Tuning a minibinder against a gammaproteobacterial orphan protein

Our starting design is an 82-residue minibinder that lays its first helix across a largely helical patch of an orphan protein from Gammaproteobacteria. Every structure and outcome here comes from computation, with nothing measured at the bench.

The target, possibly one domain of the full protein: MNGENEDYFIAKYVAGACDTDDLVNYANDKLNNGVYSDELLDIIDAEPKCWDIVSPLFEKLIAQLPSFEDSIHLIIKHHLKLIAGEKLDPFIQFRLLLNDIDNFDLHENVTKYVGDNVGIEHLYGFYYARDELEVNDNYGVIEIGALMQEESKKWLLEH

The starting binder: SKERVKRIKFNADVFALVIWAKSAAVRLVADLENKELKKKLEEQLKEMKKILSERPEELSKLVKKLLKEAIKIAEKALEKAN

Computed backbone of the complex, before any changes:
């Protein structure tokens, strides 16, 4: 796992987007690539494999966990880079972003914050504008996708 | 199509205002003596009401629903702060 993908994984952990299986898979991937430690082996050998046992072991591996705010920023940056790269479907990629921050979705939880101080508010608007298109409006999908790509590039320049 | 893009951008701007207003309402209830936040929320509440009364035909179904909810939430927060 390269450094950017590792930073993104750790950010997901801090944001609450990882489950126990994700942490065990992380440990297996490290071992399969020739990286070992007692902490990694403790994760693999954990019994039962539950959050309360595995998450403290995972935290011992990480020299310094990012803050929650930094983790949200890293998650957003990861997905917006992929949207701005124009090689992937911007709607699928934004949905994956929303899945990573699901506990903070504003339209389901008015006491939670997502988007208001991180600058992705217009991306929400564009993403949901697709639901207003008629079936088979391929030109509309392309137009909204282009707006999402433009907004993602703007965000990356400003952050 | 230029008209469709303009409508999409308008709805995205209103969506952004809704997100801000809901968050500001929560923050104001947590800090009832924040005069600057209270004033800004009052200003945006006027704008939200103006949009809903003057330009309802330009709003998507989703954005109109969210705008109505944000107005109610902002009004309740301001009532507690007064």
């Amino acid at each position: 796992m390269n450094g950017e993908n590792e930073d993104y994984f750790i950010a997901k952990y801090v944001a609450g987007a990882c489950d126990t299986d994700d942490l065990v898979n992380y440990a297996n991937d490290k071992l399969n690539n020739g990286v070992y430690s007692d902490e990694l082996l403790d994760i693999i050998d954990a019994e039962p494999k539950c959050w309360d046992i595995v998450s403290p072991l995972f935290e011992k591996l990480i020299a310094q966990l990012p803050s929650f705010e930094d983790s949200i920023h890293l998650i957003i940056k990861h997905h917006l880079k992929l949207i701005a790269g124009e090689k992937l479907d911007p709607f699928i990629q934004f949905r994956l972003l929303l899945n990573d921050i699901d506990n903070f979705d504003l339209h389901e939880n008015v006491t939670k914050y997502v988007g208001d101080n991180v600058g992705i508010e217009h991306l929400y608007g564009f993403y949901y504008a697709r639901d207003e298109l008629e079936v088979n409006d391929n030109y509309g999908v392309i137009e909204i996708g282009a707006l999402m790509q433009e907004e993602s590039k703007k965000w990356l320049l400003e952050h | 199509s230029k008209e469709r893009v303009k409508r999409i951008k308008f709805n995205a701007d209103v969506f952004a205002l809704v997100i801000w207003a809901k968050s500001a309402a929560v923050r104001l209830v947590a800090d009832l003596e924040n005069k600057e936040l209270k004033k800004k929320l009052e200003e945006q509440l006027k704008e939200m009401k103006k949009i809903l009364s003057e330009r309802p035909e330009e709003l998507s179904k989703l954005v109109k629903k969210l705008l109505k909810e944000a107005i109610k939430i902002a009004e309740k927060a301001l009532e507690k702060a007064n």

Along that helix, the binder's I8 nestles against target F126, I144 and L147. Binder A12 and A16 sit close to the target helix spanning E121 to F126, F15 lies over target Y124, G125 and Y128, and I19 reaches target L106, D116, E121 and Y124.

Polar contacts surround this strip. Binder R4 forms salt bridges with target D137 and E143, as R27 does with D116, while binder S1, D13 and S23 hydrogen-bond to target E143, H122 and D116, respectively. Off to the side, binder S60 and L62 meet target E132 and Y128.

All mutations are in the binder, and each variant is compared with the working design, the best one so far.

Problem: Where does the M48A variant land relative to the starting design?

Solution: Far below it in the prediction. M48, in helix 2, has no steady contact with the target, yet the alanine variant cannot be placed reliably. The long methionine may support the binder's own fold.

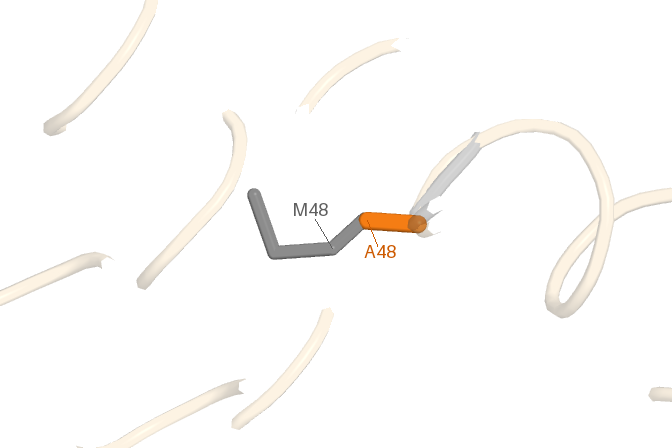
M48A laid onto the earlier pose, with the old side chain gray and the new one orange; target residues, blue in close-ups, are too distant to appear. Only one of the repeated predictions is pictured each time, with dashes for its possible hydrogen bonds; the description keeps to bonds found in a majority of the models.

Problem: Is I8Y a help, a hindrance, or neither?

Solution: A large predicted hindrance. Isoleucine fits against target F126, I144 and L147, whereas tyrosine leaves no convincing binding mode. Its rigid, hydroxyl-tipped ring is probably too bulky for this hydrophobic patch.

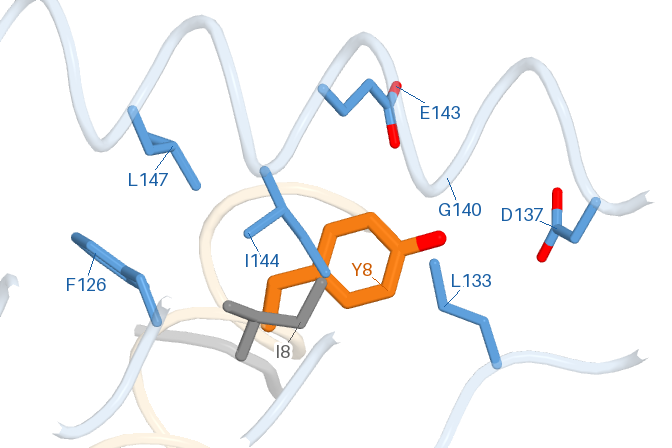
I8Y among target residues including F126, I144 and L147.

Problem: Before L62M goes on the order sheet, does it hurt binding?

Solution: Yes, predicted binding suffers. Both side chains rest against target Y128 from helix 3, so the contacts alone don't explain the drop.

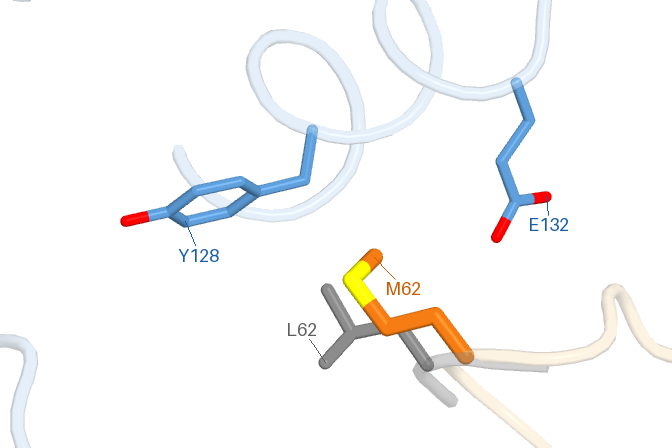
L62M beside target Y128 and E132.

Problem: Could I8F, F15Y and K22M together weaken the interaction?

Solution: Yes, they are predicted to weaken it greatly, leaving no trustworthy pose. They put a ring where I8 meets target F126 and I144, add a hydroxyl to F15, and remove the charge of K22, which has no steady target partner. Crowding at position 8 would echo I8Y, but the blame can't be separated.

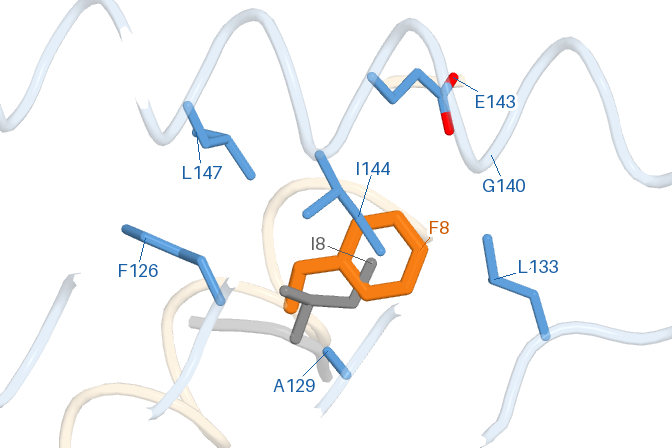
I8F with nearby target residues including F126, A129, I144 and L147.

Problem: Where does a variant with S1K, D13L and K22Y land?

Solution: Far below the working design, with no dependable predicted pose. S1 and D13 start out hydrogen-bonded to target E143 and H122, and a leucine side chain cannot form such a bond. That may matter, though either accompanying mutation could contribute.

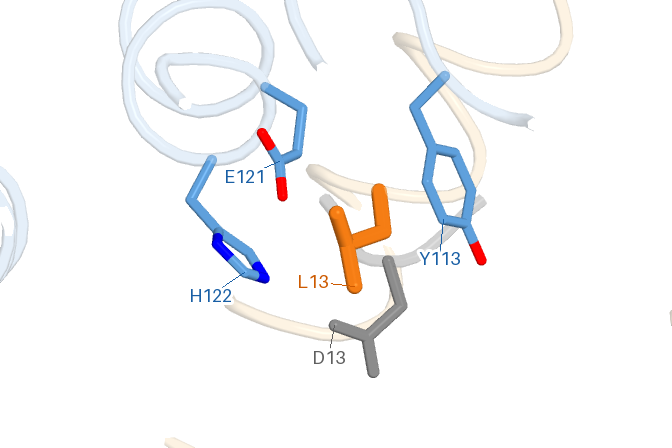
D13L near target Y113, E121 and H122.

Problem: What is the verdict on S23N, A24T and L41A?

Solution: A predicted help, and all three enter the working design. Position 23 trades its hydrogen bond with target D116 for packing against Y113, while positions 24 and 41 still lack steady target contacts. Elsewhere, binder W20 now leans on and hydrogen-bonds to target E121, and the S1 backbone bonds to target E143. The helix may be settling more snugly, but the credit belongs to the set.

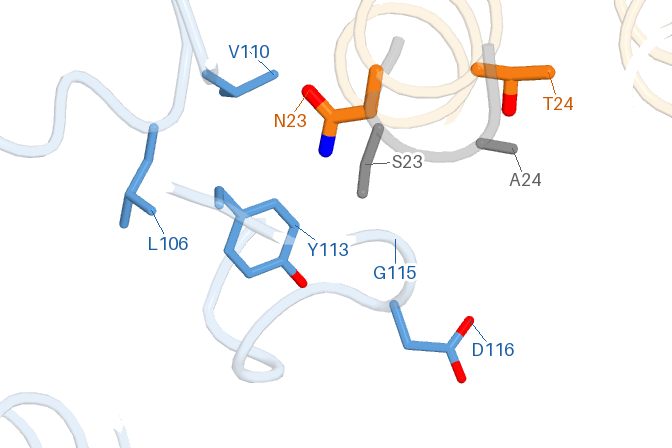
S23N and A24T near target residues including Y113 and D116.

Problem: Would adding K9A, I19V and N23Q to the order hurt binding?

Solution: Yes, predicted binding suffers badly, and no clear pose survives. In the working design, K9 touches target L147, I19 meets target H107, E121 and Y124, and N23 rests on target Y113. Shortening the first two may remove useful packing, though the longer glutamine could also interfere.

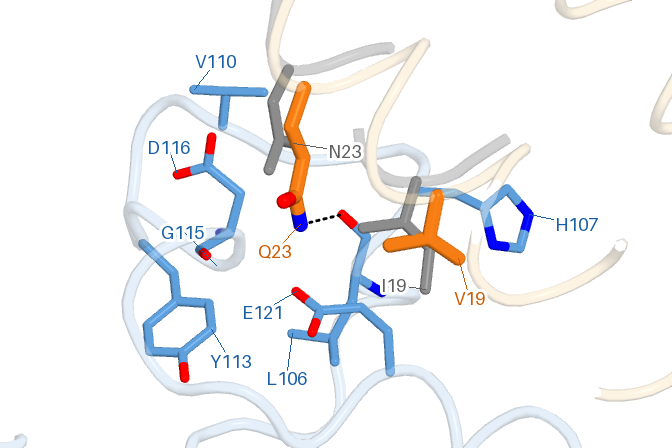
I19V and N23Q with target residues including H107, Y113 and E121.

Problem: Could E42K weaken the interaction?

Solution: Unlikely; it is expected to stay similar. This charge reversal in helix 2 involves no lasting target contact before or after. The working design keeps E42.

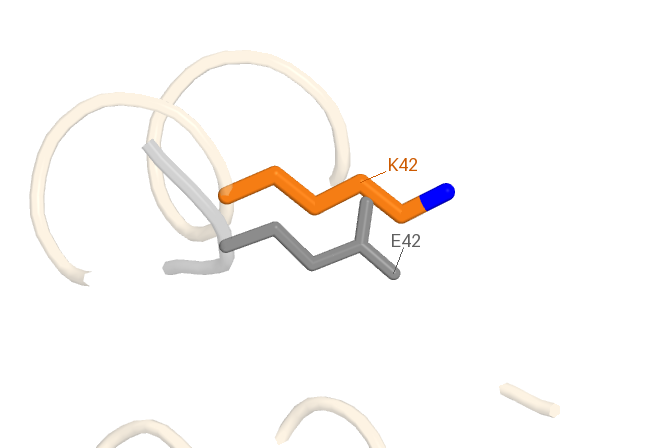
E42K, with no target residue close enough to draw.

Problem: Where does the F15W, A16V and I19L variant land?

Solution: Far lower in the prediction, without a reliable bound arrangement. The original residues cover target H107 and the helical face from E121 to Y128. Enlarging two and reshaping the third plausibly spoils a close fit.

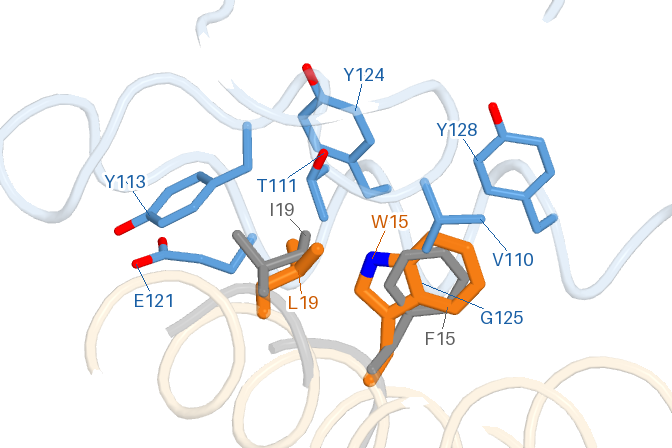
F15W and I19L near target residues including E121, Y124, G125 and Y128.

Problem: Does K76E help, hinder, or do neither?

Solution: It helps predicted binding and is carried forward. Neither residue at this helix 3 position steadily touches the target, although binder V5 gains packing against target L147. The contacts offer no direct explanation for how the charge reversal acts.

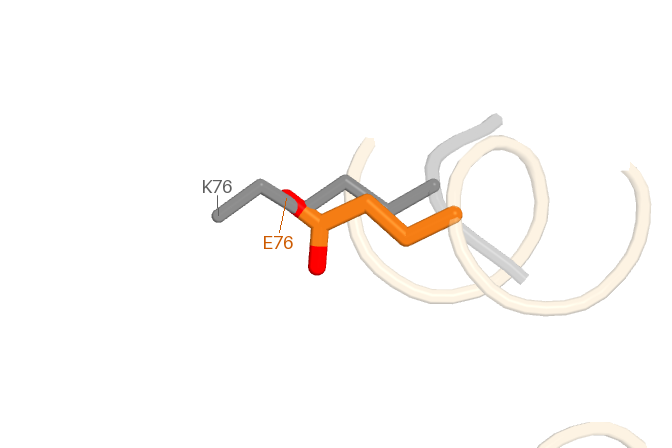
K76E, with no target residue near enough to show.

Problem: Before we order F15N, does it hurt binding?

Solution: Yes, computed binding suffers greatly. Asparagine still reaches target G125 and Y128 but loses Y124, and binder V5 lets go of target L147. A small polar amide seems a poor substitute for a broad ring beside these tyrosines.

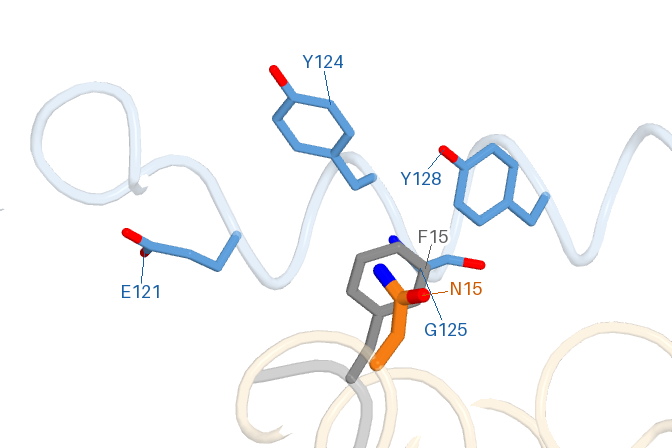
F15N against target E121, Y124, G125 and Y128.

Problem: Could S1H, N23M and R27K weaken the interaction?

Solution: Yes, the prediction is weaker. H1 only grazes target Y139 and E143, losing serine's hydrogen bond to E143, and binder V5 leaves target L147. M23 packs against target Y113, which N23 by now merely brushes, and K27 does too while retaining the salt bridge to target D116. The added packing apparently doesn't cover the losses.

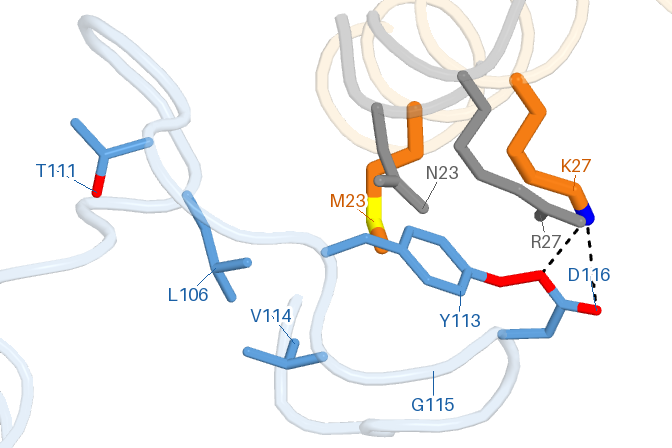
N23M and R27K near target residues including Y113 and D116.

Problem: Where does A16S land relative to the working design?

Solution: Far below it, as modelled. Alanine sits snugly on target E121 and H122, while serine scarcely meets them. Binder V5, A12 and I19 also lose their respective contacts with target L147, G125 and Y124. A hydroxyl may be costly to bury here, loosening the helix along its length.

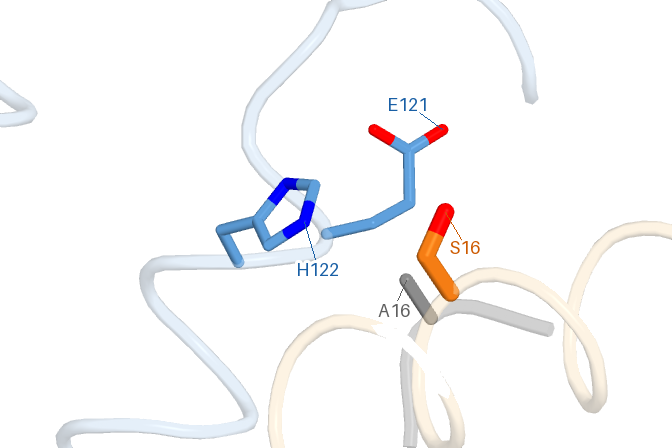
A16S beside target E121 and H122.

Problem: What is the verdict on I8L?

Solution: A predicted help, so it joins the working design. Leucine keeps target I144 and L147 but gives up F126. Binder A12 exchanges target G125 for H122, V5 loses target L147, and the K61 backbone gains a hydrogen bond to target E132. Different branching at the same size may let the binder seat better.

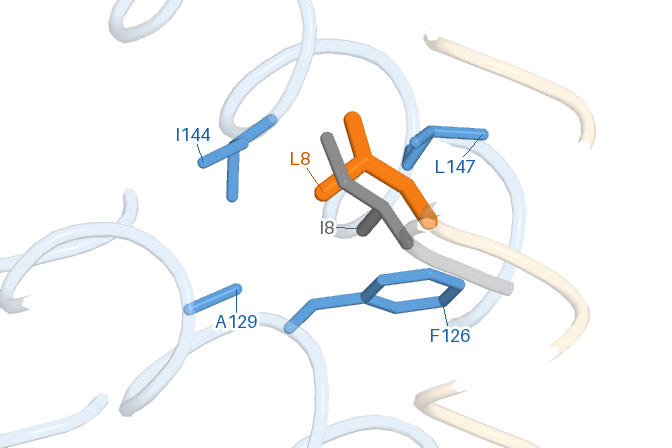
I8L with target F126, A129, I144 and L147.

Problem: If R4Y, F15L and A16G go on the order sheet, does binding suffer?

Solution: Yes, severely in the prediction, with no credible pose. Tyrosine lacks the charge that pairs R4 with target D137 and E143, leucine removes the ring over target Y124, and glycine removes the methyl facing target E121 and H122. Any of these could contribute.

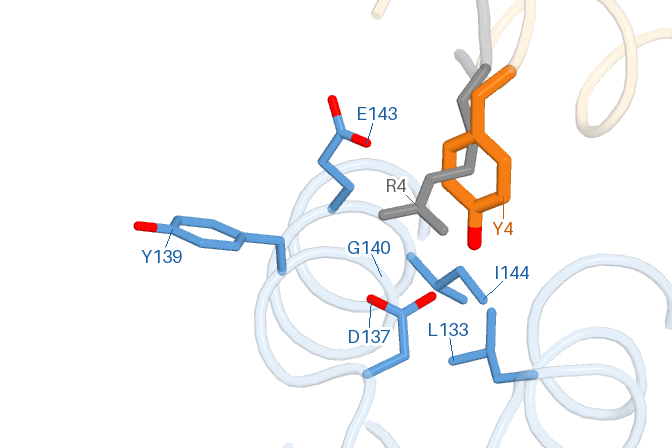
R4Y near target residues including D137, Y139 and E143.

Problem: Could F15I weaken the interaction?

Solution: Yes, it is expected to weaken it sharply. The pose shifts, with isoleucine keeping target Y128 but swapping Y124 and G125 for A129 and E132. Binder K9 moves from target L147 to F126, A12 moves from target H122 to G125, D13 picks up target Y113, and S1 loses its backbone bond to target E143. Hydrophobicity alone seems insufficient at position 15.

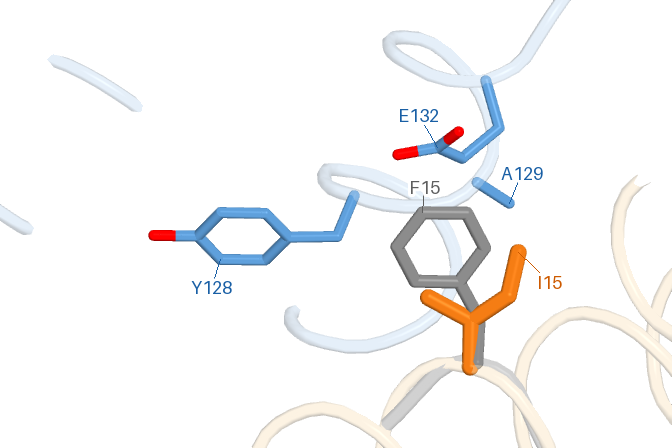
F15I with target Y128, A129 and E132, the old binder laid onto the new pose.

The best design overall carries I8L, S23N, A24T, L41A and K76E. It ranks far above the start, with a confidently predicted interface.

Its sequence: SKERVKRLKFNADVFALVIWAKNTAVRLVADLENKELKKKAEEQLKEMKKILSERPEELSKLVKKLLKEAIKIAEEALEKAN

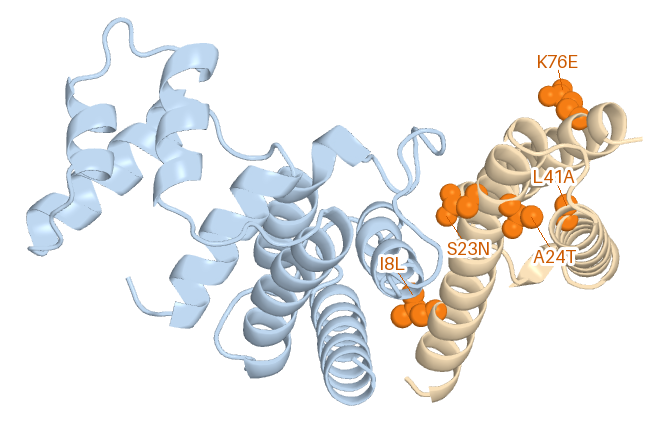
The whole final complex, with the target pale blue, the binder pale orange and side chains that differ from the start as orange spheres.

So what does this target want? The predictions favor a closely fitted helix with an aliphatic side chain at binder position 8, where leucine beats isoleucine against target I144 and L147 and both ring-bearing variants fare badly. They favor phenylalanine at 15, over target Y124, G125 and Y128, and alanine at 16, against target E121 and H122. Every variant altering either ranks far lower, though only F15N, F15I and A16S isolate the effect. Binder K9, A12, I19 and W20 complete the packing.

Around that core, the favored design pairs R4 and R27 with the target's acidic D137, E143 and D116, and D13 with target H122, although these binder positions are tested only in combinations. The predictions also favor keeping L62 and M48, the latter a reminder that residues without target contacts can matter. Above all, they argue against adding bulk or polarity to the central strip, or taking away its phenylalanine ring.